The target is a CBS domain-containing protein from Myxococcales, and the sequence used may represent just one of its domains.

Target sequence: MDATRVATVMTPFPYHVDAREDLRTAHGMMEQHDIRHLPVMRDGELAGIVSQRELEVAMSLMGERDPELRLPVWAICRRDPRKVELDASIVEVAEMMANEHIGSVLVTRKGKLAGIITTVDICRAFAELLRGNSPPDVVA

Starting binder, a helical minibinder of 83 residues: SRRDEVIRKARRFIERNGDDQAAREALSRLSAALARLGGDGDEIVEEEEEFLEELKDSPKAHAQLAVFLNMLYERVVELLRRQ

Here is the predicted structure of the unmutated complex.
Amino acid sequence: MDATRVATVMTPFPYHVDAREDLRTAHGMMEQHDIRHLPVMRDGELAGIVSQRELEVAMSLMGERDPELRLPVWAICRRDPRKVELDASIVEVAEMMANEHIGSVLVTRKGKLAGIITTVDICRAFAELLRGNSPPDVVA
Amino acid sequence: SRRDEVIRKARRFIERNGDDQAAREALSRLSAALARLGGDGDEIVEEEEEFLEELKDSPKAHAQLAVFLNMLYERVVELLRRQ
């Protein structure tokens, strides 16, 4: 039953980027690590989130205007990311994602970034549940 | 409303920084989309004022603002499509 807690589904210790970091550097980090979302930190605290798609659209617009144009991640990131504490349930997160139409939720422990849950993580957890990935004595 | 304040501040910034046509057009699209989004639009824009202050000393502020406004517009459009 502890399988219903966000800690069992989340990606712990996610890569992150400083808010003043250039968009292209953040995009490169996403490509290097095969990730689609990056938490954004400002002055050592969680401040936002950005997606790979958002970075790519911004980079295309920058290139059309001025190929040497630079922008910090802060310019385009979402500045009030949805987040839950480590003891939240997967149900709460799944409902939040569905009701608010968001693809990721950050997980914090005492206000500090601890993990990230994406729709892929939820789908993976759901597939495992449906395949009967549970202890043998649960069937009784 | 809060979004109206942000739109007015952005418009003044554009006018003071060369009155860039791309930025004006992005702001117009953003303003219309925020009006369609309603109350949720205030939440989206409330933290954006800080970015405008950061731009005031940038030599490329007009281009940076244009990209910023287009990206904010895309975020609002995505929210509208999910309704």

The site ran from the target helix bearing V57, A58, L61 and M62, through a loop with L69 and L71, to A75 and I76, with the target's R42, R65 and R79 around the edges. The binder laid its fourth helix along this surface, flanked by its acidic third helix. Every structure here, and every gain, loss or tie, came from computation rather than measurement. Each design carried one swap and was compared with the template, the best design up to that point.

## Design 1: M71W

The binder's M71, on helix 4, lay against the target's E54, V57, A58, L61 and I76. With tryptophan there, the design scored about level with the template and was not kept. The binder adopted a different pose, in which W71 only grazed the target's H16. The indole may have been too large for the original spot.

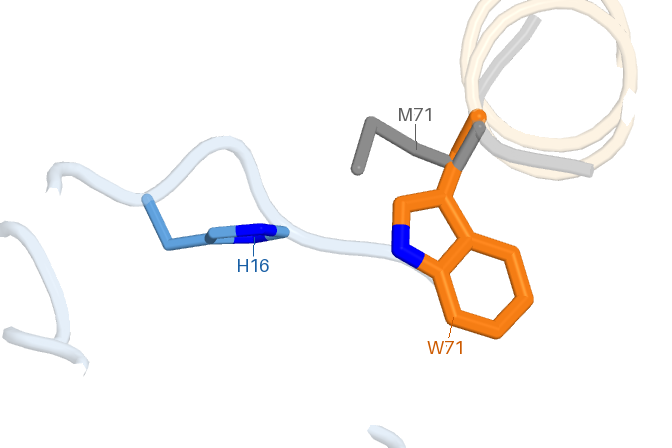
M71W, with the old binder laid onto the new pose, showing the old side chain in gray, the new one in orange and the target's H16 in blue. Dashes in these pictures mark polar contacts in a single prediction; the text counts only contacts that most of the models share.

## Design 2: R75Y

One turn along, the binder's R75 hydrogen-bonded to the backbone of target C77 and rested against target R78. The tyrosine version scored below the template. It gave no reliable pose, so its contacts could not be read, though a rigid phenol would plausibly struggle to reach the backbone as arginine had.

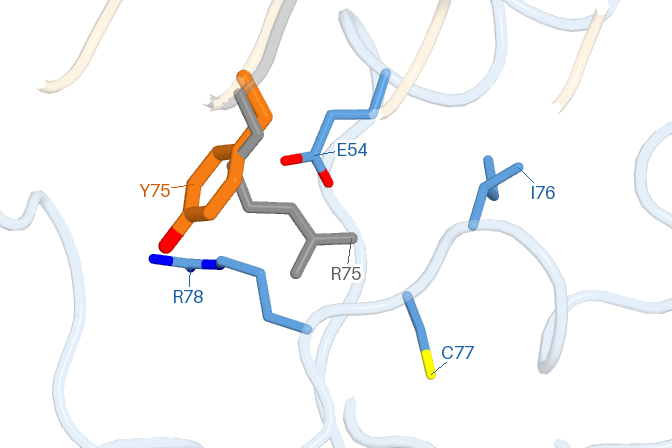
R75Y, laid onto the earlier design's pose, beside the target's E54, I76, C77 and R78.

## Design 3: E54L

On helix 3, the binder's E54 formed a salt bridge with the target's R42. Swapping in leucine left the score essentially unchanged, and the template stayed. The binder sat differently, with L54 against target M1, so the tie said little about whether the original pose could spare the bridge.

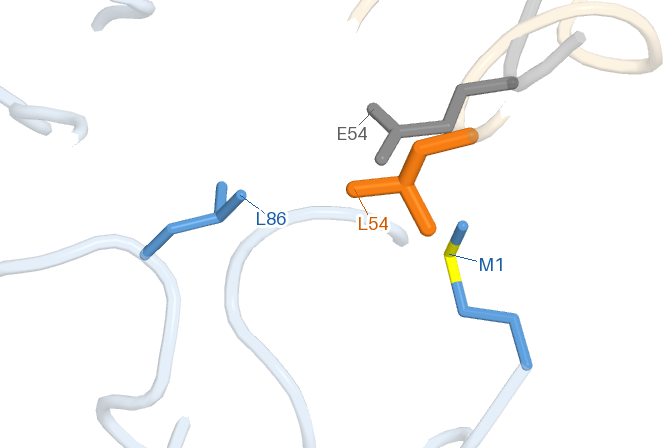
E54L, with the old binder laid onto the new pose, near the target's M1 and L86.

## Design 4: N70D

The binder's N70, on helix 4, leaned on the target's L61. Aspartate scored above the template, and N70D was carried forward. D70 made a salt bridge with target R65, which gave up its pairing with binder D20. Target R79 also changed partners, from binder E48 to E50. The likely benefit was a negative charge beside R65 with almost no change in side-chain size.

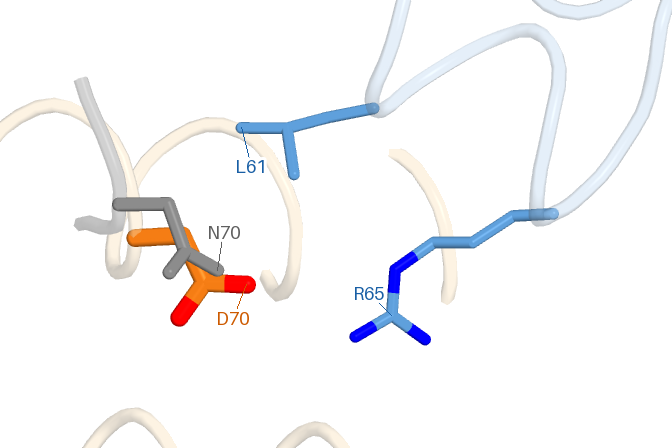
N70D with the target's L61 and R65.

## Design 5: E43D

The binder's E43, on helix 3, sat near a like charge, the target's D80. The aspartate design tied with the template and was set aside. D43 remained close to D80, so shortening the side chain presumably left any repulsion in place.

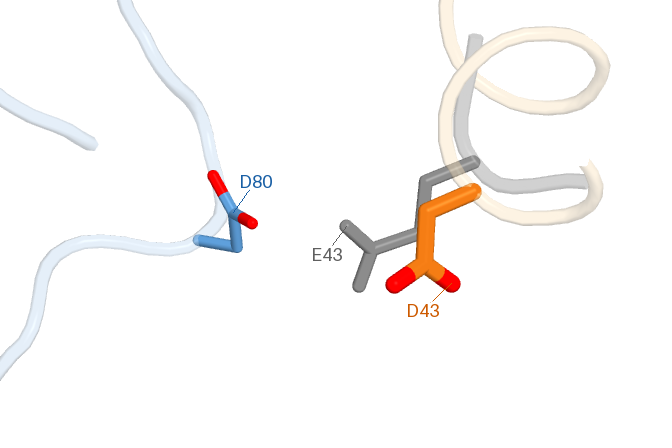
E43D beside the target's D80.

## Design 6: F51W

From helix 3, the binder's F51 rested on the target's L71 and A75. Tryptophan here scored below the template. W51 reached further, adding target P72 and W74, but binder F68 came off target A75, and target R79 went back from binder E50 to E48. The larger ring seems to have gained its contacts at its neighbours' expense.

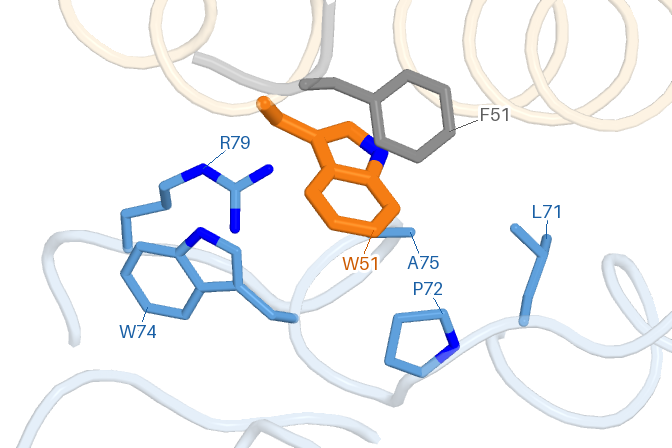
F51W among the target's L71, P72, W74, A75 and R79.

## Design 7: D40G

The binder's D40, on helix 3, had no lasting contact with the target. Glycine scored neither above nor below the template to any real degree, and was not adopted. It made no steady contact either, as expected for a position outside the interface.

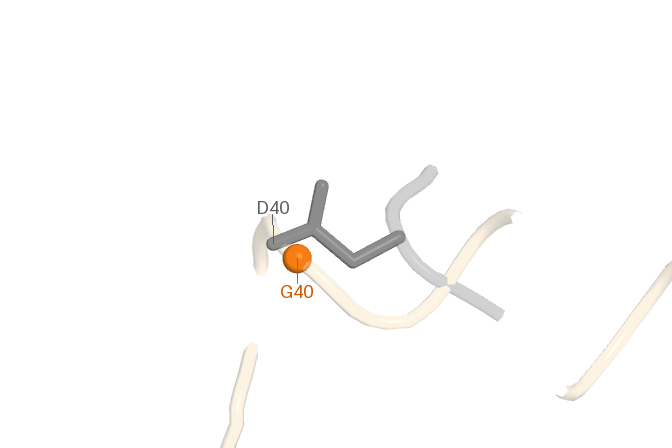
D40G, with no target residue close enough to draw.

## Design 8: E54A

This swap put alanine in place of binder E54, the partner of target R42. The score fell below the template's. A54 held no steady contact, the pose shifted, and binder E50 lost its bridge to target R79. The glutamate probably helped to anchor this pose. Leucine had also removed the charge, but had tied in another pose altogether.

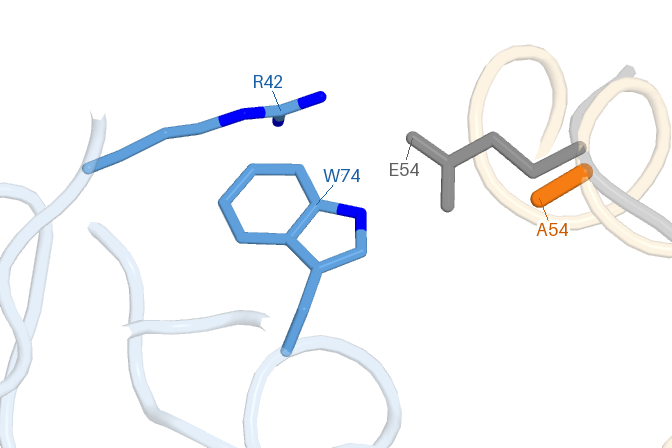
E54A with the target's R42 and W74.

## Design 9: A63V

Early in helix 4, the binder's A63 sat against the target's L69. With valine, the design scored far below the template. V63 still touched L69, while target R79 switched from binder E50 to E48 and binder R75 gained a hydrogen bond to the backbone of target I76. Those changes hardly explained so large a drop. A β-branched residue may have crowded a close approach, and valine is also a poorer helix former than alanine.

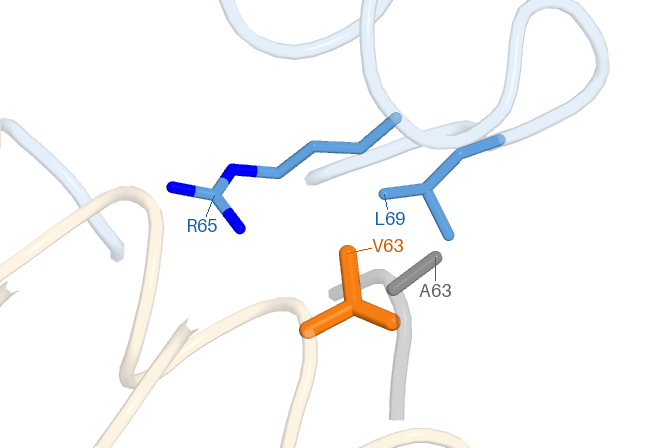
A63V next to the target's R65 and L69.

## Design 10: M71F

Phenylalanine replaced binder M71, which lay across the target's E54, V57, A58, L61 and I76. This scored above the template and took its place. F71 kept those partners except L61, and binder V67 gained target L69. A phenyl ring probably filled this largely nonpolar patch more firmly than flexible methionine, while still fitting where tryptophan had not stayed.

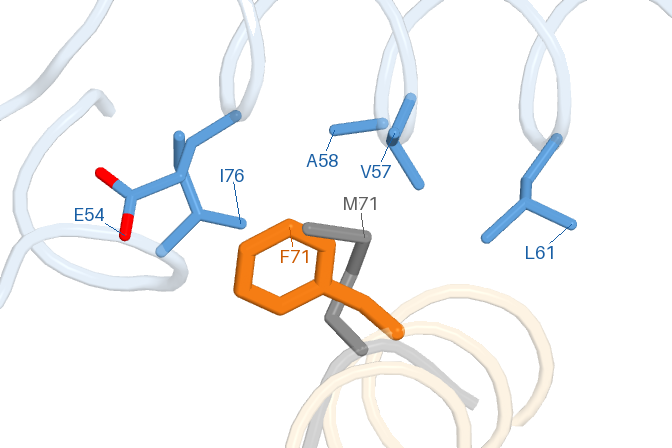
M71F against the target's E54, V57, A58, L61 and I76.

## Design 11: E74L

The binder's E74, on helix 4, only brushed the target's V57. Leucine lifted the score above the template's, and E74L joined N70D and M71F. L74 lightly touched target V57 and L61, while binder E50 stopped packing against target W74. With so little contact, the gain may have come from removing a charge beside a hydrophobic surface as much as from new packing.

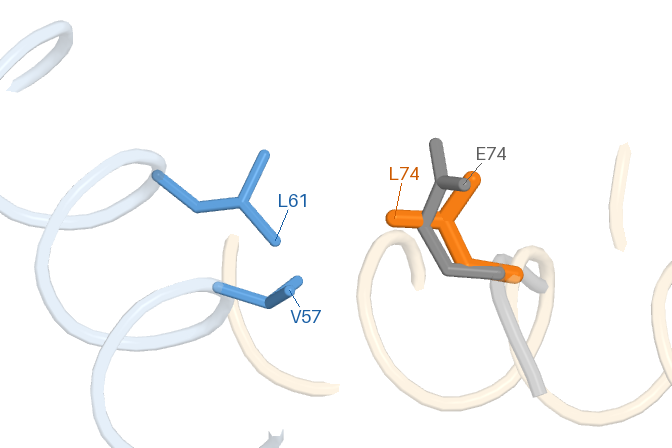
E74L near the target's V57 and L61.

## Design 12: R3S

The binder's R3, on helix 1, made no persistent contact with the target. Serine scored below the template. S3 was equally out of reach, although contacts shifted elsewhere, including the loss of a hydrogen bond from binder E50 to target W74. The interface offered no clear explanation, and the effect may have acted through the binder's own fold or charge.

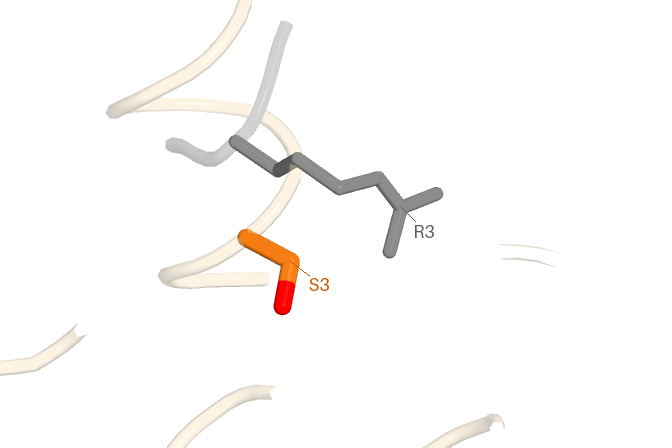
R3S, with no target residue near enough to be shown.

## Design 13: F71R

Arginine took the place of binder F71, which sat on the target's E54, V57, A58 and I76. The result was far below the template. The binder moved to a different pose, with R71 hydrogen-bonding to the backbone of target P14. Burying a charge on the nonpolar patch was probably too costly, even with target E54 nearby.

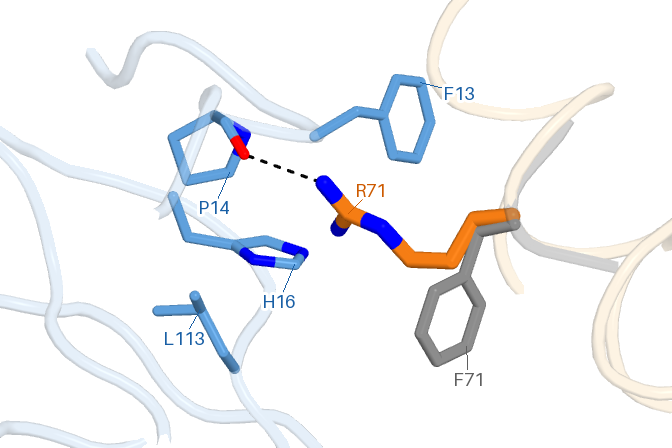
F71R, with the old binder laid onto the new pose, near the target's F13, P14, H16 and L113.

## Design 14: E50L

On helix 3, the binder's E50 bridged the target's R42 and R79 and hydrogen-bonded to target W74. The leucine design came in below the template. L50 merely skimmed R79, and a new salt bridge from binder R75 to target E54 evidently did not compensate. This basic corner appeared to need a carboxylate.

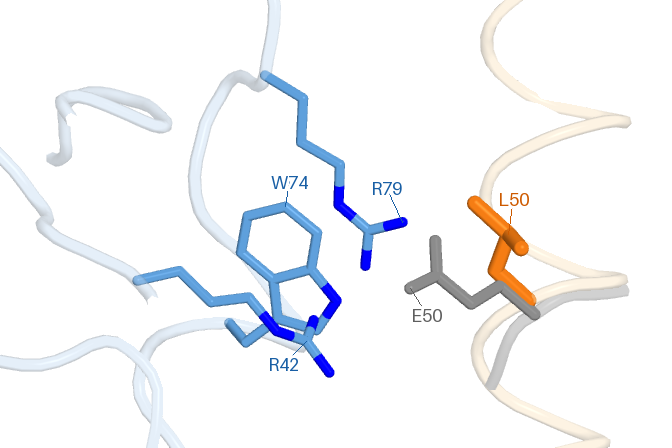
E50L with the target's R42, W74 and R79.

## Design 15: L74D

The binder's L74, in light contact with the target's V57 and L61, became aspartate. This design scored far below the template. D74 grazed the same residues, and binder R75 again paired with target E54. Both acids had now fared worse than leucine here, suggesting that charge was unwelcome beside this nonpolar surface. Aspartate's poor helix propensity may have added to the cost.

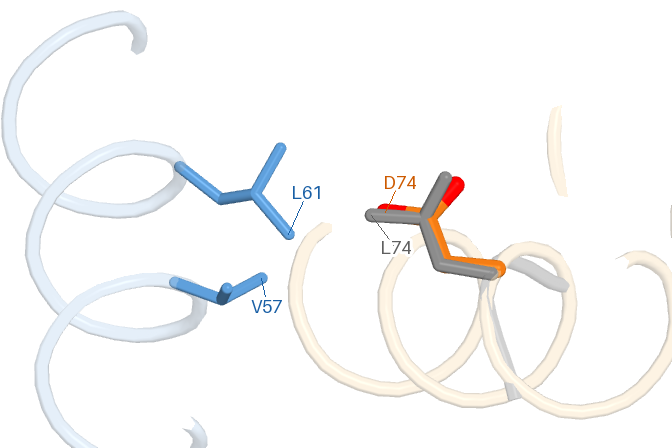
L74D beside the target's V57 and L61.

## Design 16: A66I

The binder's A66, on helix 4, lay against the target's R65. Isoleucine put the design below the template. I66 still touched R65, but binder D70 lost its salt bridge to that arginine and binder E50 its hydrogen bond to target W74. Despite new contacts from binder E47, E48 and F51, the extra bulk probably hurt by pushing R65 away from D70.

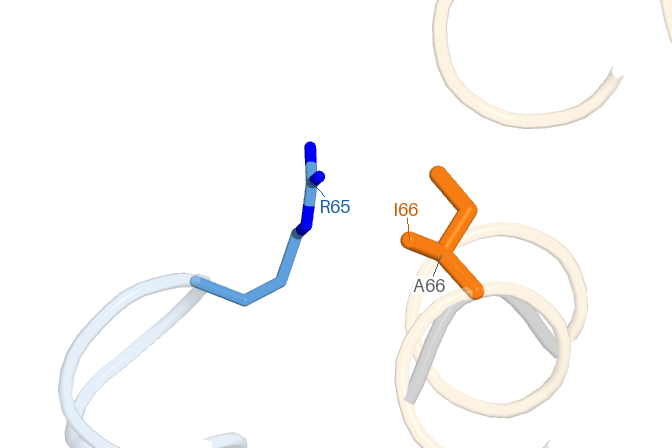
A66I against the target's R65.

## What the target wants

The best design overall was design 11, combining N70D, M71F and E74L. It scored far above the starting binder, and its interface was predicted with confidence.

Final sequence: SRRDEVIRKARRFIERNGDDQAAREALSRLSAALARLGGDGDEIVEEEEEFLEELKDSPKAHAQLAVFLDFLYLRVVELLRRQ

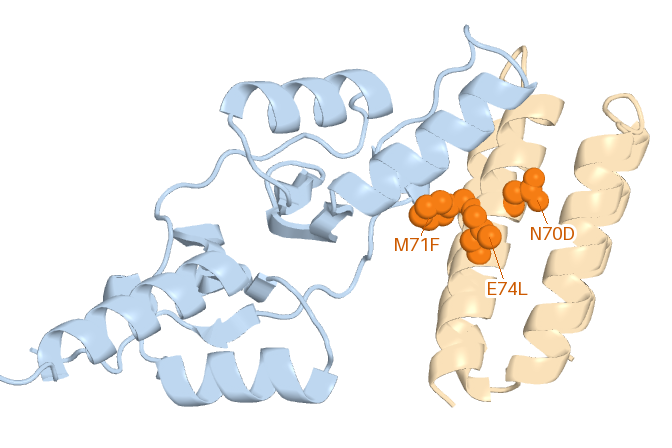
The whole final complex, with the target in pale blue, the binder in pale orange and the side chains that differ from the start as orange spheres.

The predictions favored a nonpolar core on the binder's helix 4. Position 71 did best as phenylalanine, lying over the target's V57, A58 and I76, and position 74 as leucine at the edge of that patch. Binder V67, never varied, covered the target's L61, M62, L69 and L71, while binder F51 and F68 met target A75. Alanine was preferred at binder positions 63 and 66, where the helix passed close to the target's L69 and R65.

Around that core, the models favored acids facing the target's arginines: binder D70 for R65, binder E50 for R42 and R79, and binder E54 for R42. Binder R75, which reached the target backbone at I76, was better kept than changed to tyrosine.

The computed results argued against charge at binder positions 71 and 74, β-branched bulk at 63 and 66, and removing the acid at 50. Tryptophan cost ground at 51 and changed the pose at 71 for no gain. Even positions away from the interface deserved care, since the swap at binder D40 made no difference but the one at R3 did.